Fitting an antibody to a DUF2087 protein

A phenylalanine beside a run of acidic residues marks this site on the DUF2087 domain-containing protein of Vagococcus hydrophili. The binder is an antibody Fv. All structures and outcomes here are computed predictions about the interface, not measurements.

Target: MDEIKKKYFKDNRLTVIPKKEKNKLEVFSYCASFFEEDKEYSEVEINEVIMAFYDDYSIIRRYLVDYHFLERDKYGKVYKKTAKSS

Starting binder: VH: QVQLKQSGPGLVQPSQSLSITCTVSGFSLTKYGVHWVRQSPGKGLEWLGLIRLRGLTFYSPAFISRLSISEDNSKSQVFFKMNSLQADDTAIYFCARDGEKEAGRYMAYWGQGTSVTVSS VL: DIVMTQSQKFMSTTVGDRVSITCKASQNVDNYLAWYQQKPGQSPKLLIYSASNRYTGVPDRFTGSGSGTDFTLTISNMQSEDLADYFCQQLYSLRSSTFGGGTKLEIK

The two are predicted to dock like this:
Amino acid sequence: MDEIKKKYFKDNRLTVIPKKEKNKLEVFSYCASFFEEDKEYSEVEINEVIMAFYDDYSIIRRYLVDYHFLERDKYGKVYKKTAKSS
Amino acid sequence: QVQLKQSGPGLVQPSQSLSITCTVSGFSLTKYGVHWVRQSPGKGLEWLGLIRLRGLTFYSPAFISRLSISEDNSKSQVFFKMNSLQADDTAIYFCARDGEKEAGRYMAYWGQGTSVTVSS
Amino acid sequence: DIVMTQSQKFMSTTVGDRVSITCKASQNVDNYLAWYQQKPGQSPKLLIYSASNRYTGVPDRFTGSGSGTDFTLTISNMQSEDLADYFCQQLYSLRSSTFGGGTKLEIK
């Protein structure tokens, strides 16, 4: 986590989305740490949290859902942080 | 027990800075965000800003140029600083924590308030 | 900015009555609306979240209703301890939240 922050973030903002899948997983896992557990989010709220660290919030939101760090309902109205699996 | 304890009241000279510390207990700042709100007779309740996990901050557009919110998770403290105070910044200042689950965006737990007077 | 309007600044009522306090948003806020109660010398207390859900410990005589732009807080069977200021707040966005001007509830 600290290594990922040093490499991909500057002033708490994501500078680049890595090309390699391994590196993407690490970066998006760190991005997920900005979201509270056991909280329901609207899409507006998700976008606003992401905008605090990356301007193109829609691509990050899509990655976080596609990589299963966030879950959303059928209509995209309610988002939650995915429960940790072990 | 969720508690938010604010620093004592302040008398501030015009154009000086206001600093308030909100010391929290019964929860972790790594799990919940903290809002700041003020209340004055002339303007009522005004939302000022929010600090979230990993130090992400959100500021009201009316205050963003002179407001700074920060935290020290190891001390369970949130720091509020507002610069360039004027007489109409006289108010009671509150910190408030988010609610749980579906109430997560709403201000469920409030500090006792800090009375701030700006006078020459 | 989303302006929240509570058109009645003062309301007089009697114990046992049904009281309705209104709040109007200048634009759609979906159901992202809270109601707070504040007694003199105290911090606000969350009553209603998401327009219609009672927060923990709030008596069921408090009911929130509405969505979009028009919202109502209703107190059935009004009690003397319900004398307070009541505020609505929209929370549509993390970056801009606004409160209504408040409604002060008084006993006749």
């Amino acid at each position: 986590m600290d290594e990922i922050k040093k490499k991909y973030f500057k002033d708490n903002r994501l500078t680049v989305i890595p090309k390699k899948e391994k590196n993407k997983l690490e970066v998006f896992s760190y991005c997920a740490s900005f979201f509270e557990e056991d909280k329901e989010y609207s899409e507006v709220e998700i976008n606003e949290v992401i905008m605090a660290f990356y301007d193109d919030y829609s691509i990050i939101r899509r990655y976080l859902v596609d990589y299963h760090f966030l879950e959303r309902d059928k209509y995209g109205k309610v988002y939650k942080k995915t429960a940790k699996s072990s | 027990q969720v508690q938010l304890k604010q620093s004592g009241p302040g008398l501030v000279q015009p154009s000086q800075s206001l600093s308030i510390t909100c010391t929290v207990s019964g929860f972790s700042l790594t799990k919940y965000g903290v809002h700041w709100v003020r209340q004055s007779p002339g303007k009522g309740l005004e939302w000022l800003g929010l600090i979230r996990l990993r130090g992400l901050t959100f500021y009201s557009p009316a205050f963003i140029s002179r407001l700074s919110i920060s935290e020290d998770n190891s001390k369970s403290q949130v720091f509020f600083k507002m610069n360039s105070l004027q007489a109409d910044d006289t108010a009671i200042y509150f910190c408030a924590r988010d609610g749980e689950k579906e109430a997560g965006r709403y201000m469920a737990y409030w500090g006792q308030g800090t009375s701030v007077t700006v006078s020459s | 900015d989303i302006v929240m309007t509570q058109s009645q600044k003062f309301m007089s009522t009697t114990v046992g009555d049904r009281v309705s306090i209104t709040c109007k948003a200048s634009q759609n806020v979906d159901n992202y609306l809270a109601w707070y109660q504040q007694k003199p010398g105290q911090s606000p207390k969350l009553l209603i979240y998401s327009a219609s859900n009672r927060y923990t410990g709030v008596p069921d005589r408090f009911t929130g209703s509405g969505s979009g732009t028009d919202f109502t807080l209703t107190i059935s069977n009004m009690q003397s301890e319900d004398l307070a200021d009541y505020f609505c707040q929209q929370l549509y966005s993390l970056r801009s939240s606004t409160f209504g001007g408040g409604t002060k509830l008084e006993i006749k």

Numbering is sequential along each chain, and residues without a heavy-chain or light-chain label are the target's. The parent sequence is the best design so far.

1. Q: Heavy-chain Tyr32 grazes Glu36, heavy-chain Leu53 rests against Phe34 and Glu36, and light-chain Leu94 meets Glu45 and Glu48. Do heavy-chain p.Tyr32Arg and p.Leu53Ser with light-chain p.Leu94Met weaken or strengthen the grip? A: They strengthen the predicted grip, and this mutant becomes the parent sequence. Arginine forms a salt bridge with Glu36 and hydrogen-bonds to the Glu37 and Asp38 backbones, methionine adds Val49, and serine makes little contact. Positive charge plausibly suits this acidic loop, though no change is isolated.

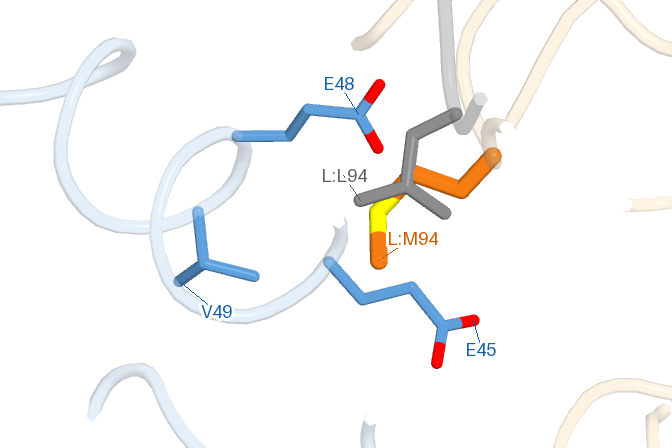
Light-chain p.Leu94Met beside Glu45, Glu48 and Val49, with the old side chain gray, the new orange and target residues blue. In every panel, a dashed line is a polar contact in that particular model; the description keeps to bonds found in a majority of the models.

2. Q: Heavy-chain Arg32 and Arg52 both pair with Glu36, which also bonds to the heavy-chain Gly33 backbone. Heavy-chain p.Arg32Ile, p.Gly33Ser and p.Arg52Asn: good idea or bad? A: Bad idea; predicted binding drops. Serine hydrogen-bonds to Glu36, but isoleucine and asparagine cannot replace the salt bridges, which probably leaves that charge poorly compensated.

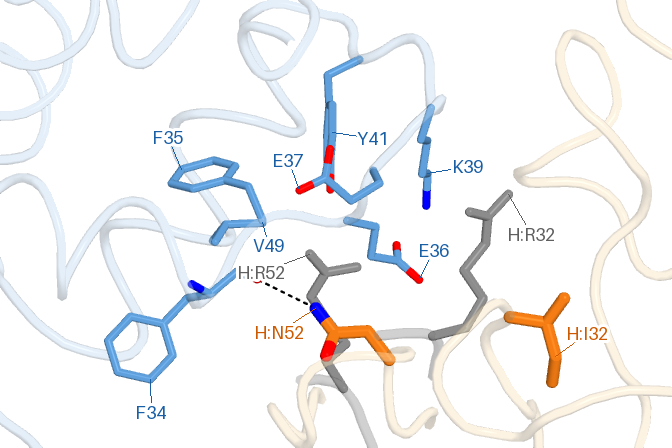
Heavy-chain p.Arg52Asn and p.Arg32Ile near Phe34, Glu36 and Tyr41.

3. Q: Heavy-chain Arg32 holds the acidic loop, heavy-chain Leu56 covers Phe34 and Ala52, and heavy-chain Glu100 touches Asp38. How do heavy-chain p.Arg32Tyr, p.Leu56Glu and p.Glu100Tyr alter the interaction? A: The modelled interaction is greatly diminished. No reliable pose emerges, so new contacts are unknown. Removing a salt bridge while putting charge on a hydrophobic patch may be responsible.

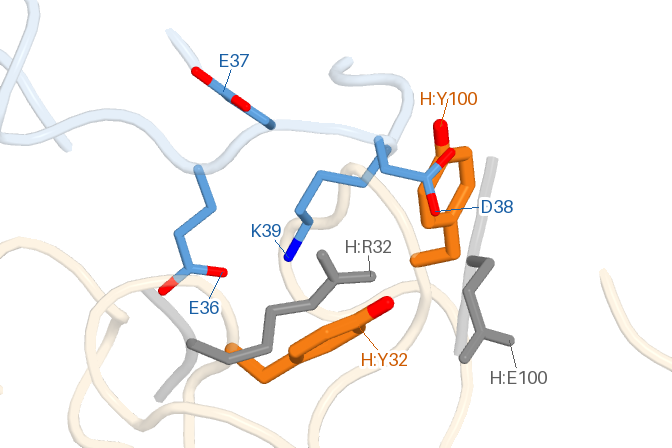
Heavy-chain p.Arg32Tyr and p.Glu100Tyr near Glu36, Asp38 and Lys39.

4. Q: Heavy-chain Ser53 skims Phe34 and Glu36, heavy-chain Glu100 touches Asp38, and heavy-chain Lys101 pairs backbones with Asp38 and Glu40. Is a mutant with heavy-chain p.Ser53Thr, p.Glu100Asn and p.Lys101Asp worth synthesizing for tighter binding? A: No, it is predicted to bind worse. Threonine settles against Phe34 and Glu36, but both changed CDR-H3 residues disengage, perhaps because the acidic loop repels aspartate.

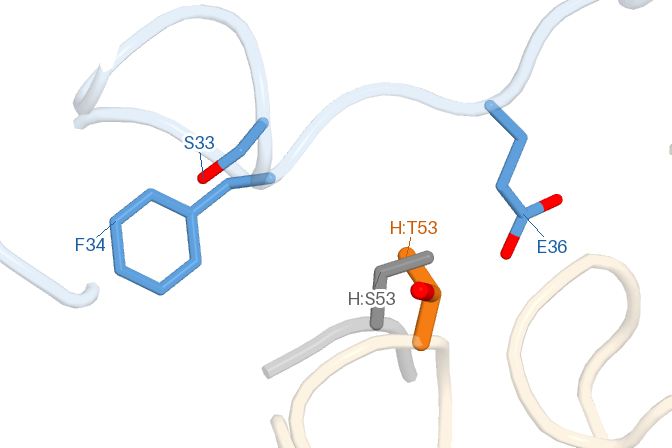
Heavy-chain p.Ser53Thr beside Ser33, Phe34 and Glu36.

5. Q: Heavy-chain Arg52 bonds to Phe34, Glu36 and Tyr41, while heavy-chain Lys101 and Gly104 hold the Asp38–Glu40 stretch through their backbones. Do heavy-chain p.Arg52Ile, p.Lys101Gln and p.Gly104Trp weaken or strengthen the grip? A: Neither; the computed grip is essentially unchanged, and the parent sequence stays. Glutamine disengages, isoleucine meets Val49, and tryptophan lies against Lys39, Tyr41 and Glu45. New packing may offset the lost polar bonds.

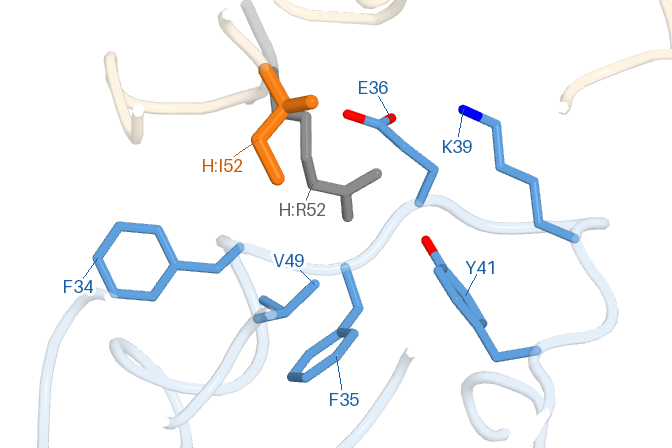
Heavy-chain p.Arg52Ile near Glu36, Tyr41 and Val49.

6. Q: Heavy-chain Leu56 covers Phe34 and Ala52, heavy-chain Arg105 bonds to Ser42 and Glu45, and light-chain Ser93 hydrogen-bonds to Glu48. Heavy-chain p.Leu56Tyr and p.Arg105Gly with light-chain p.Ser93Ala: good idea or bad? A: Neither, really. Predicted binding holds steady, and the parent sequence stays. All three positions largely let go, but the binder docks differently, so this says little about their value in the original pose.

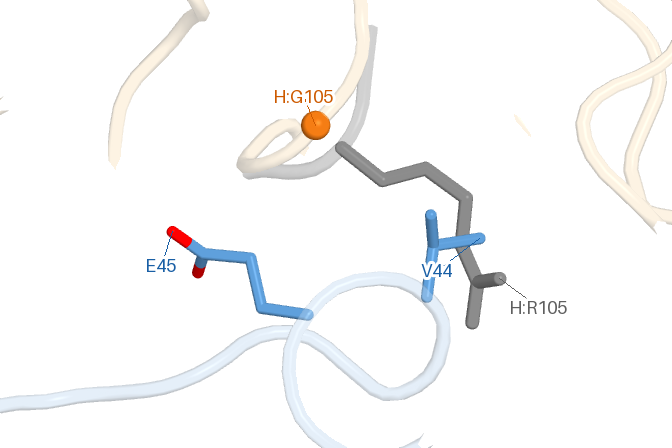
Heavy-chain p.Arg105Gly near Val44 and Glu45.

7. Q: Heavy-chain Phe58 contacts Glu48 and Ala52, heavy-chain Glu100 touches Asp38, and light-chain Tyr92 leans on Val44. How do heavy-chain p.Phe58Trp and p.Glu100Arg with light-chain p.Tyr92Phe alter the interaction? A: The predicted interaction is sharply diminished, and the binder cannot be placed with confidence. Tryptophan might crowd the target helix, but no contacts are available to confirm this.

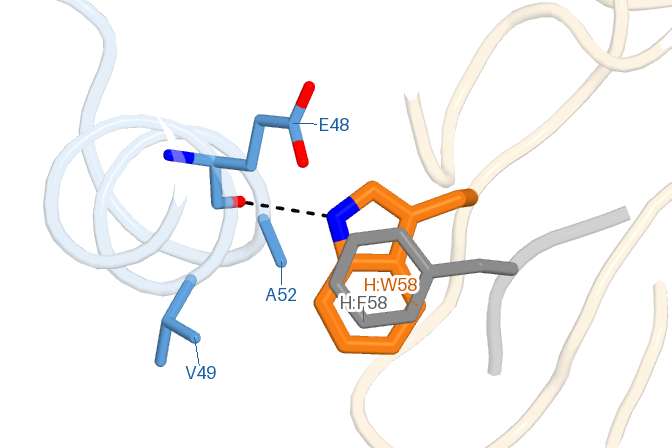
Heavy-chain p.Phe58Trp beside Glu48, Val49 and Ala52.

8. Q: Light-chain Tyr32 and Tyr92 rest on Ser42 and Val44 respectively, and light-chain Arg95 grazes Glu48. Are light-chain p.Tyr32Gln, p.Tyr92Glu and p.Arg95Trp worth making together? A: No, expected binding is far worse, with no trustworthy pose. Losing two aromatic contacts and adding negative charge near an acidic surface are possible causes.

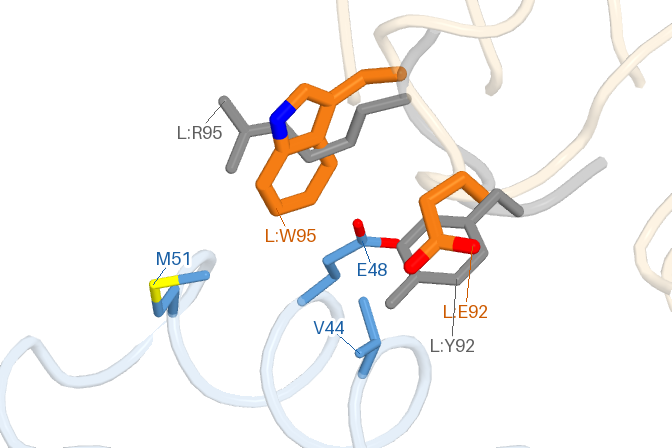
Light-chain p.Arg95Trp and p.Tyr92Glu near Val44, Glu48 and Met51.

9. Q: Heavy-chain Ser53, in CDR-H2, only brushes Ser33, Phe34 and Glu36. Does heavy-chain p.Ser53Pro weaken or strengthen the grip? A: It strengthens the modelled grip and joins the parent sequence. Proline nestles against Phe34 and Glu36, and heavy-chain Lys31 gains a backbone bond with Glu37. Leucine and threonine reach the same two residues, so proline's advantage may lie in restraining the loop.

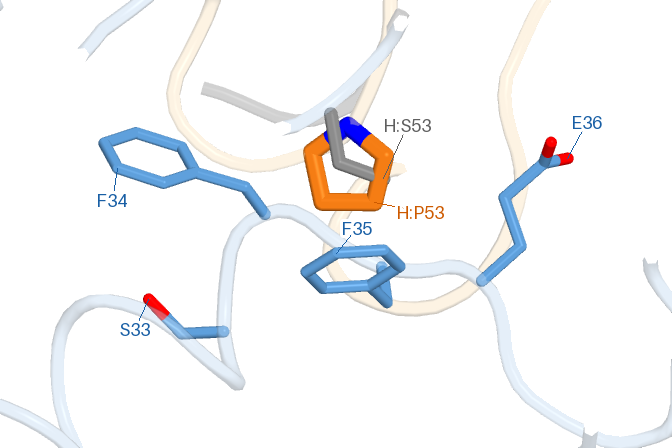
Heavy-chain p.Ser53Pro beside Ser33, Phe34 and Glu36.

10. Q: Heavy-chain Leu56 sits on Phe34 and Ala52, and light-chain Ser93 hydrogen-bonds to Glu48. Heavy-chain p.Leu56Tyr with light-chain p.Ser93Met: good idea or bad? A: Bad idea; predicted binding drops steeply. Tyrosine adds Asn12 and Phe53, and methionine touches Val44 and Glu48. However, the serine's hydrogen bond disappears and heavy-chain Pro53 leaves Phe34, losses that may outweigh the extra contact.

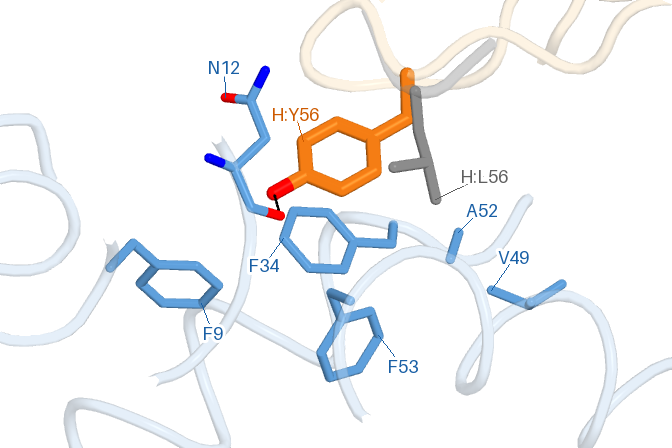
Heavy-chain p.Leu56Tyr among Asn12, Phe34, Ala52 and Phe53.

11. Q: Heavy-chain Glu100 touches Asp38, while heavy-chain Arg105 hydrogen-bonds to Ser42 and forms a salt bridge with Glu45. How do heavy-chain p.Glu100Ala and p.Arg105Tyr alter the interaction? A: The computed interaction is greatly diminished. Alanine scarcely reaches Asp38, and tyrosine lies against Glu45 without either polar bond. In this pose, packing seems a poor substitute for charge pairing.

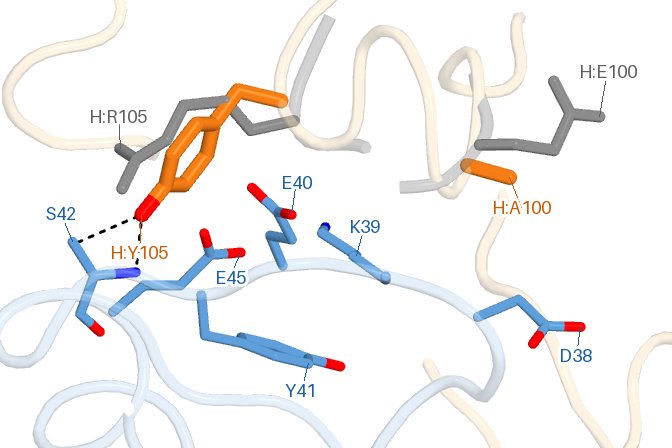
Heavy-chain p.Arg105Tyr and p.Glu100Ala near Asp38, Ser42 and Glu45.

12. Q: Heavy-chain Leu56 covers Phe34 and Ala52, heavy-chain Glu102 sits against the like-charged Glu40, and heavy-chain Arg105 holds Ser42 and Glu45. Is a mutant with heavy-chain p.Leu56Tyr, p.Glu102Val and p.Arg105Lys worth synthesizing? A: No, it is predicted to bind far worse. Valine keeps the Glu40 contact without repulsion, but tyrosine misses Ala52, lysine retains only Glu45, and heavy-chain Lys31 releases Glu37. These losses probably outweigh the electrostatic relief.

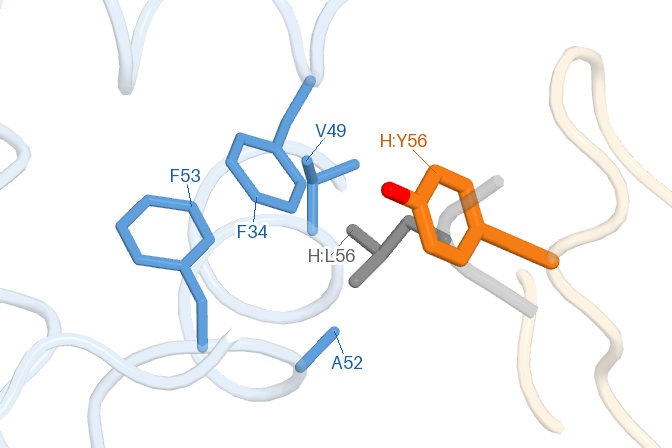
Heavy-chain p.Leu56Tyr near Phe34, Val49 and Ala52.

13. Q: Heavy-chain Gly104, in CDR-H3, bonds to Lys39 through its backbone. Does heavy-chain p.Gly104Lys weaken or strengthen the grip? A: It greatly weakens the predicted grip. Lysine reaches the Glu37 backbone and presses against Lys39, while heavy-chain Lys31 and Arg32 lose their bonds to Glu37. Mutant 5 accommodates tryptophan here, so charge or competition for Glu37 is a likelier cause than size alone.

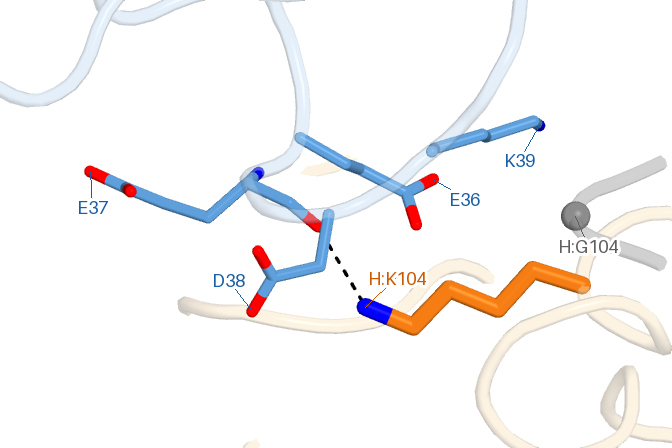
Heavy-chain p.Gly104Lys beside Glu37, Asp38 and Lys39.

14. Q: Heavy-chain Phe58 rests on Ala52, and light-chain Arg95 grazes Glu48. Heavy-chain p.Phe58Gly with light-chain p.Arg95Lys: good idea or bad? A: Good idea; predicted affinity rises, and both changes enter the parent sequence. Glycine makes no lasting contact, and lysine still only grazes Glu48. Heavy-chain Leu56 gains Phe53, heavy-chain Arg105 settles against Glu45, and light-chain Tyr92 meets Val44, although heavy-chain Arg52 loses its Glu36 salt bridge. Less bulk may let neighbors seat better, but neither change is tested alone.

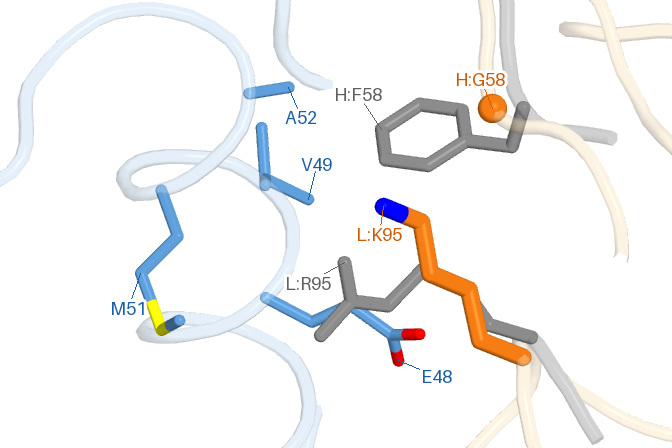
Heavy-chain p.Phe58Gly and light-chain p.Arg95Lys near Glu48 and Ala52.

15. Q: Heavy-chain Pro53 contacts Phe34 and Glu36, and the light-chain Met94 backbone bonds to Glu48. How do heavy-chain p.Pro53Leu and light-chain p.Met94Leu alter the interaction? A: The modelled interaction is diminished. Both leucines keep those contacts, but heavy-chain Lys31 loses Glu37 and heavy-chain Glu100 loses Asp38. This fits the idea that proline helps position the surrounding loops.

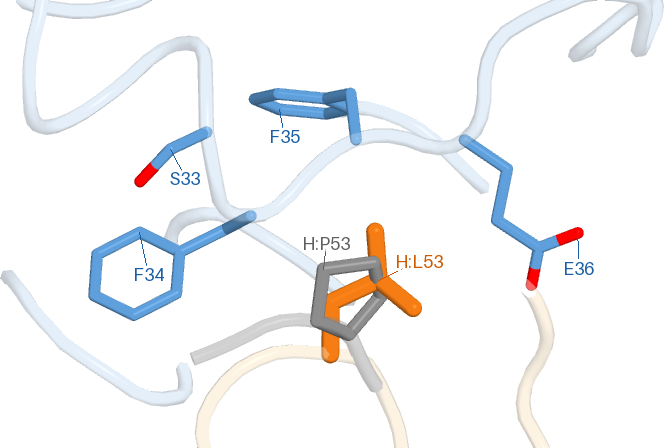
Heavy-chain p.Pro53Leu beside Ser33, Phe34 and Glu36.

The best design overall is mutant 14, carrying heavy-chain p.Tyr32Arg, p.Leu53Pro and p.Phe58Gly with light-chain p.Leu94Met and p.Arg95Lys. It is predicted to bind far better than the starting binder, with a confidently modelled interface.

Final binder: VH: QVQLKQSGPGLVQPSQSLSITCTVSGFSLTKRGVHWVRQSPGKGLEWLGLIRPRGLTGYSPAFISRLSISEDNSKSQVFFKMNSLQADDTAIYFCARDGEKEAGRYMAYWGQGTSVTVSS VL: DIVMTQSQKFMSTTVGDRVSITCKASQNVDNYLAWYQQKPGQSPKLLIYSASNRYTGVPDRFTGSGSGTDFTLTISNMQSEDLADYFCQQLYSMKSSTFGGGTKLEIK

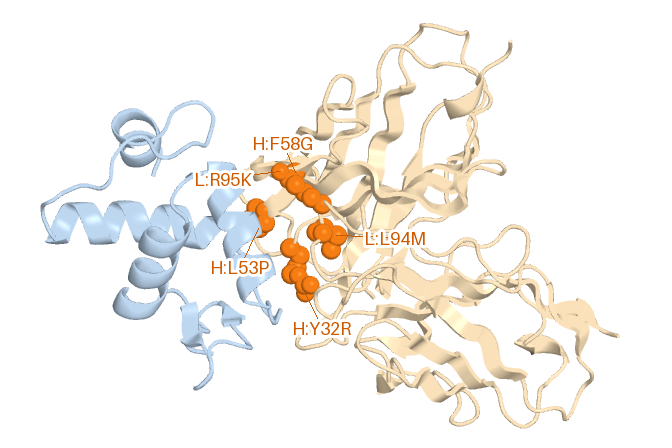
The final complex, with the target pale blue, the binder pale orange and side chains that differ from the start as orange spheres.

Along the acidic loop, the predictions favor heavy-chain Arg32 against Glu36 and heavy-chain Asp98 against Lys39, supported by backbone bonds from heavy-chain Lys31, Gly33, Lys101 and Gly104. Around Phe34, they favor rigid heavy-chain Pro53, the one gain isolated by a single change, alongside heavy-chain Arg54 and a modest hydrophobic side chain at heavy-chain position 56. Along the Val44–Phe53 helix, they favor heavy-chain Arg105 for Glu45, light-chain Tyr92 for Val44, and hydrogen bonds to Glu48 from light-chain Ser93 and the light-chain Met94 backbone. Minimal bulk at heavy-chain position 58 is favored together with light-chain Lys95.

The predictions argue most directly against lysine at heavy-chain position 104. More tentatively, because those changes come in combinations, they disfavor adding acidic side chains, removing heavy-chain Arg32 and, in this pose, replacing heavy-chain Leu56 or Arg105.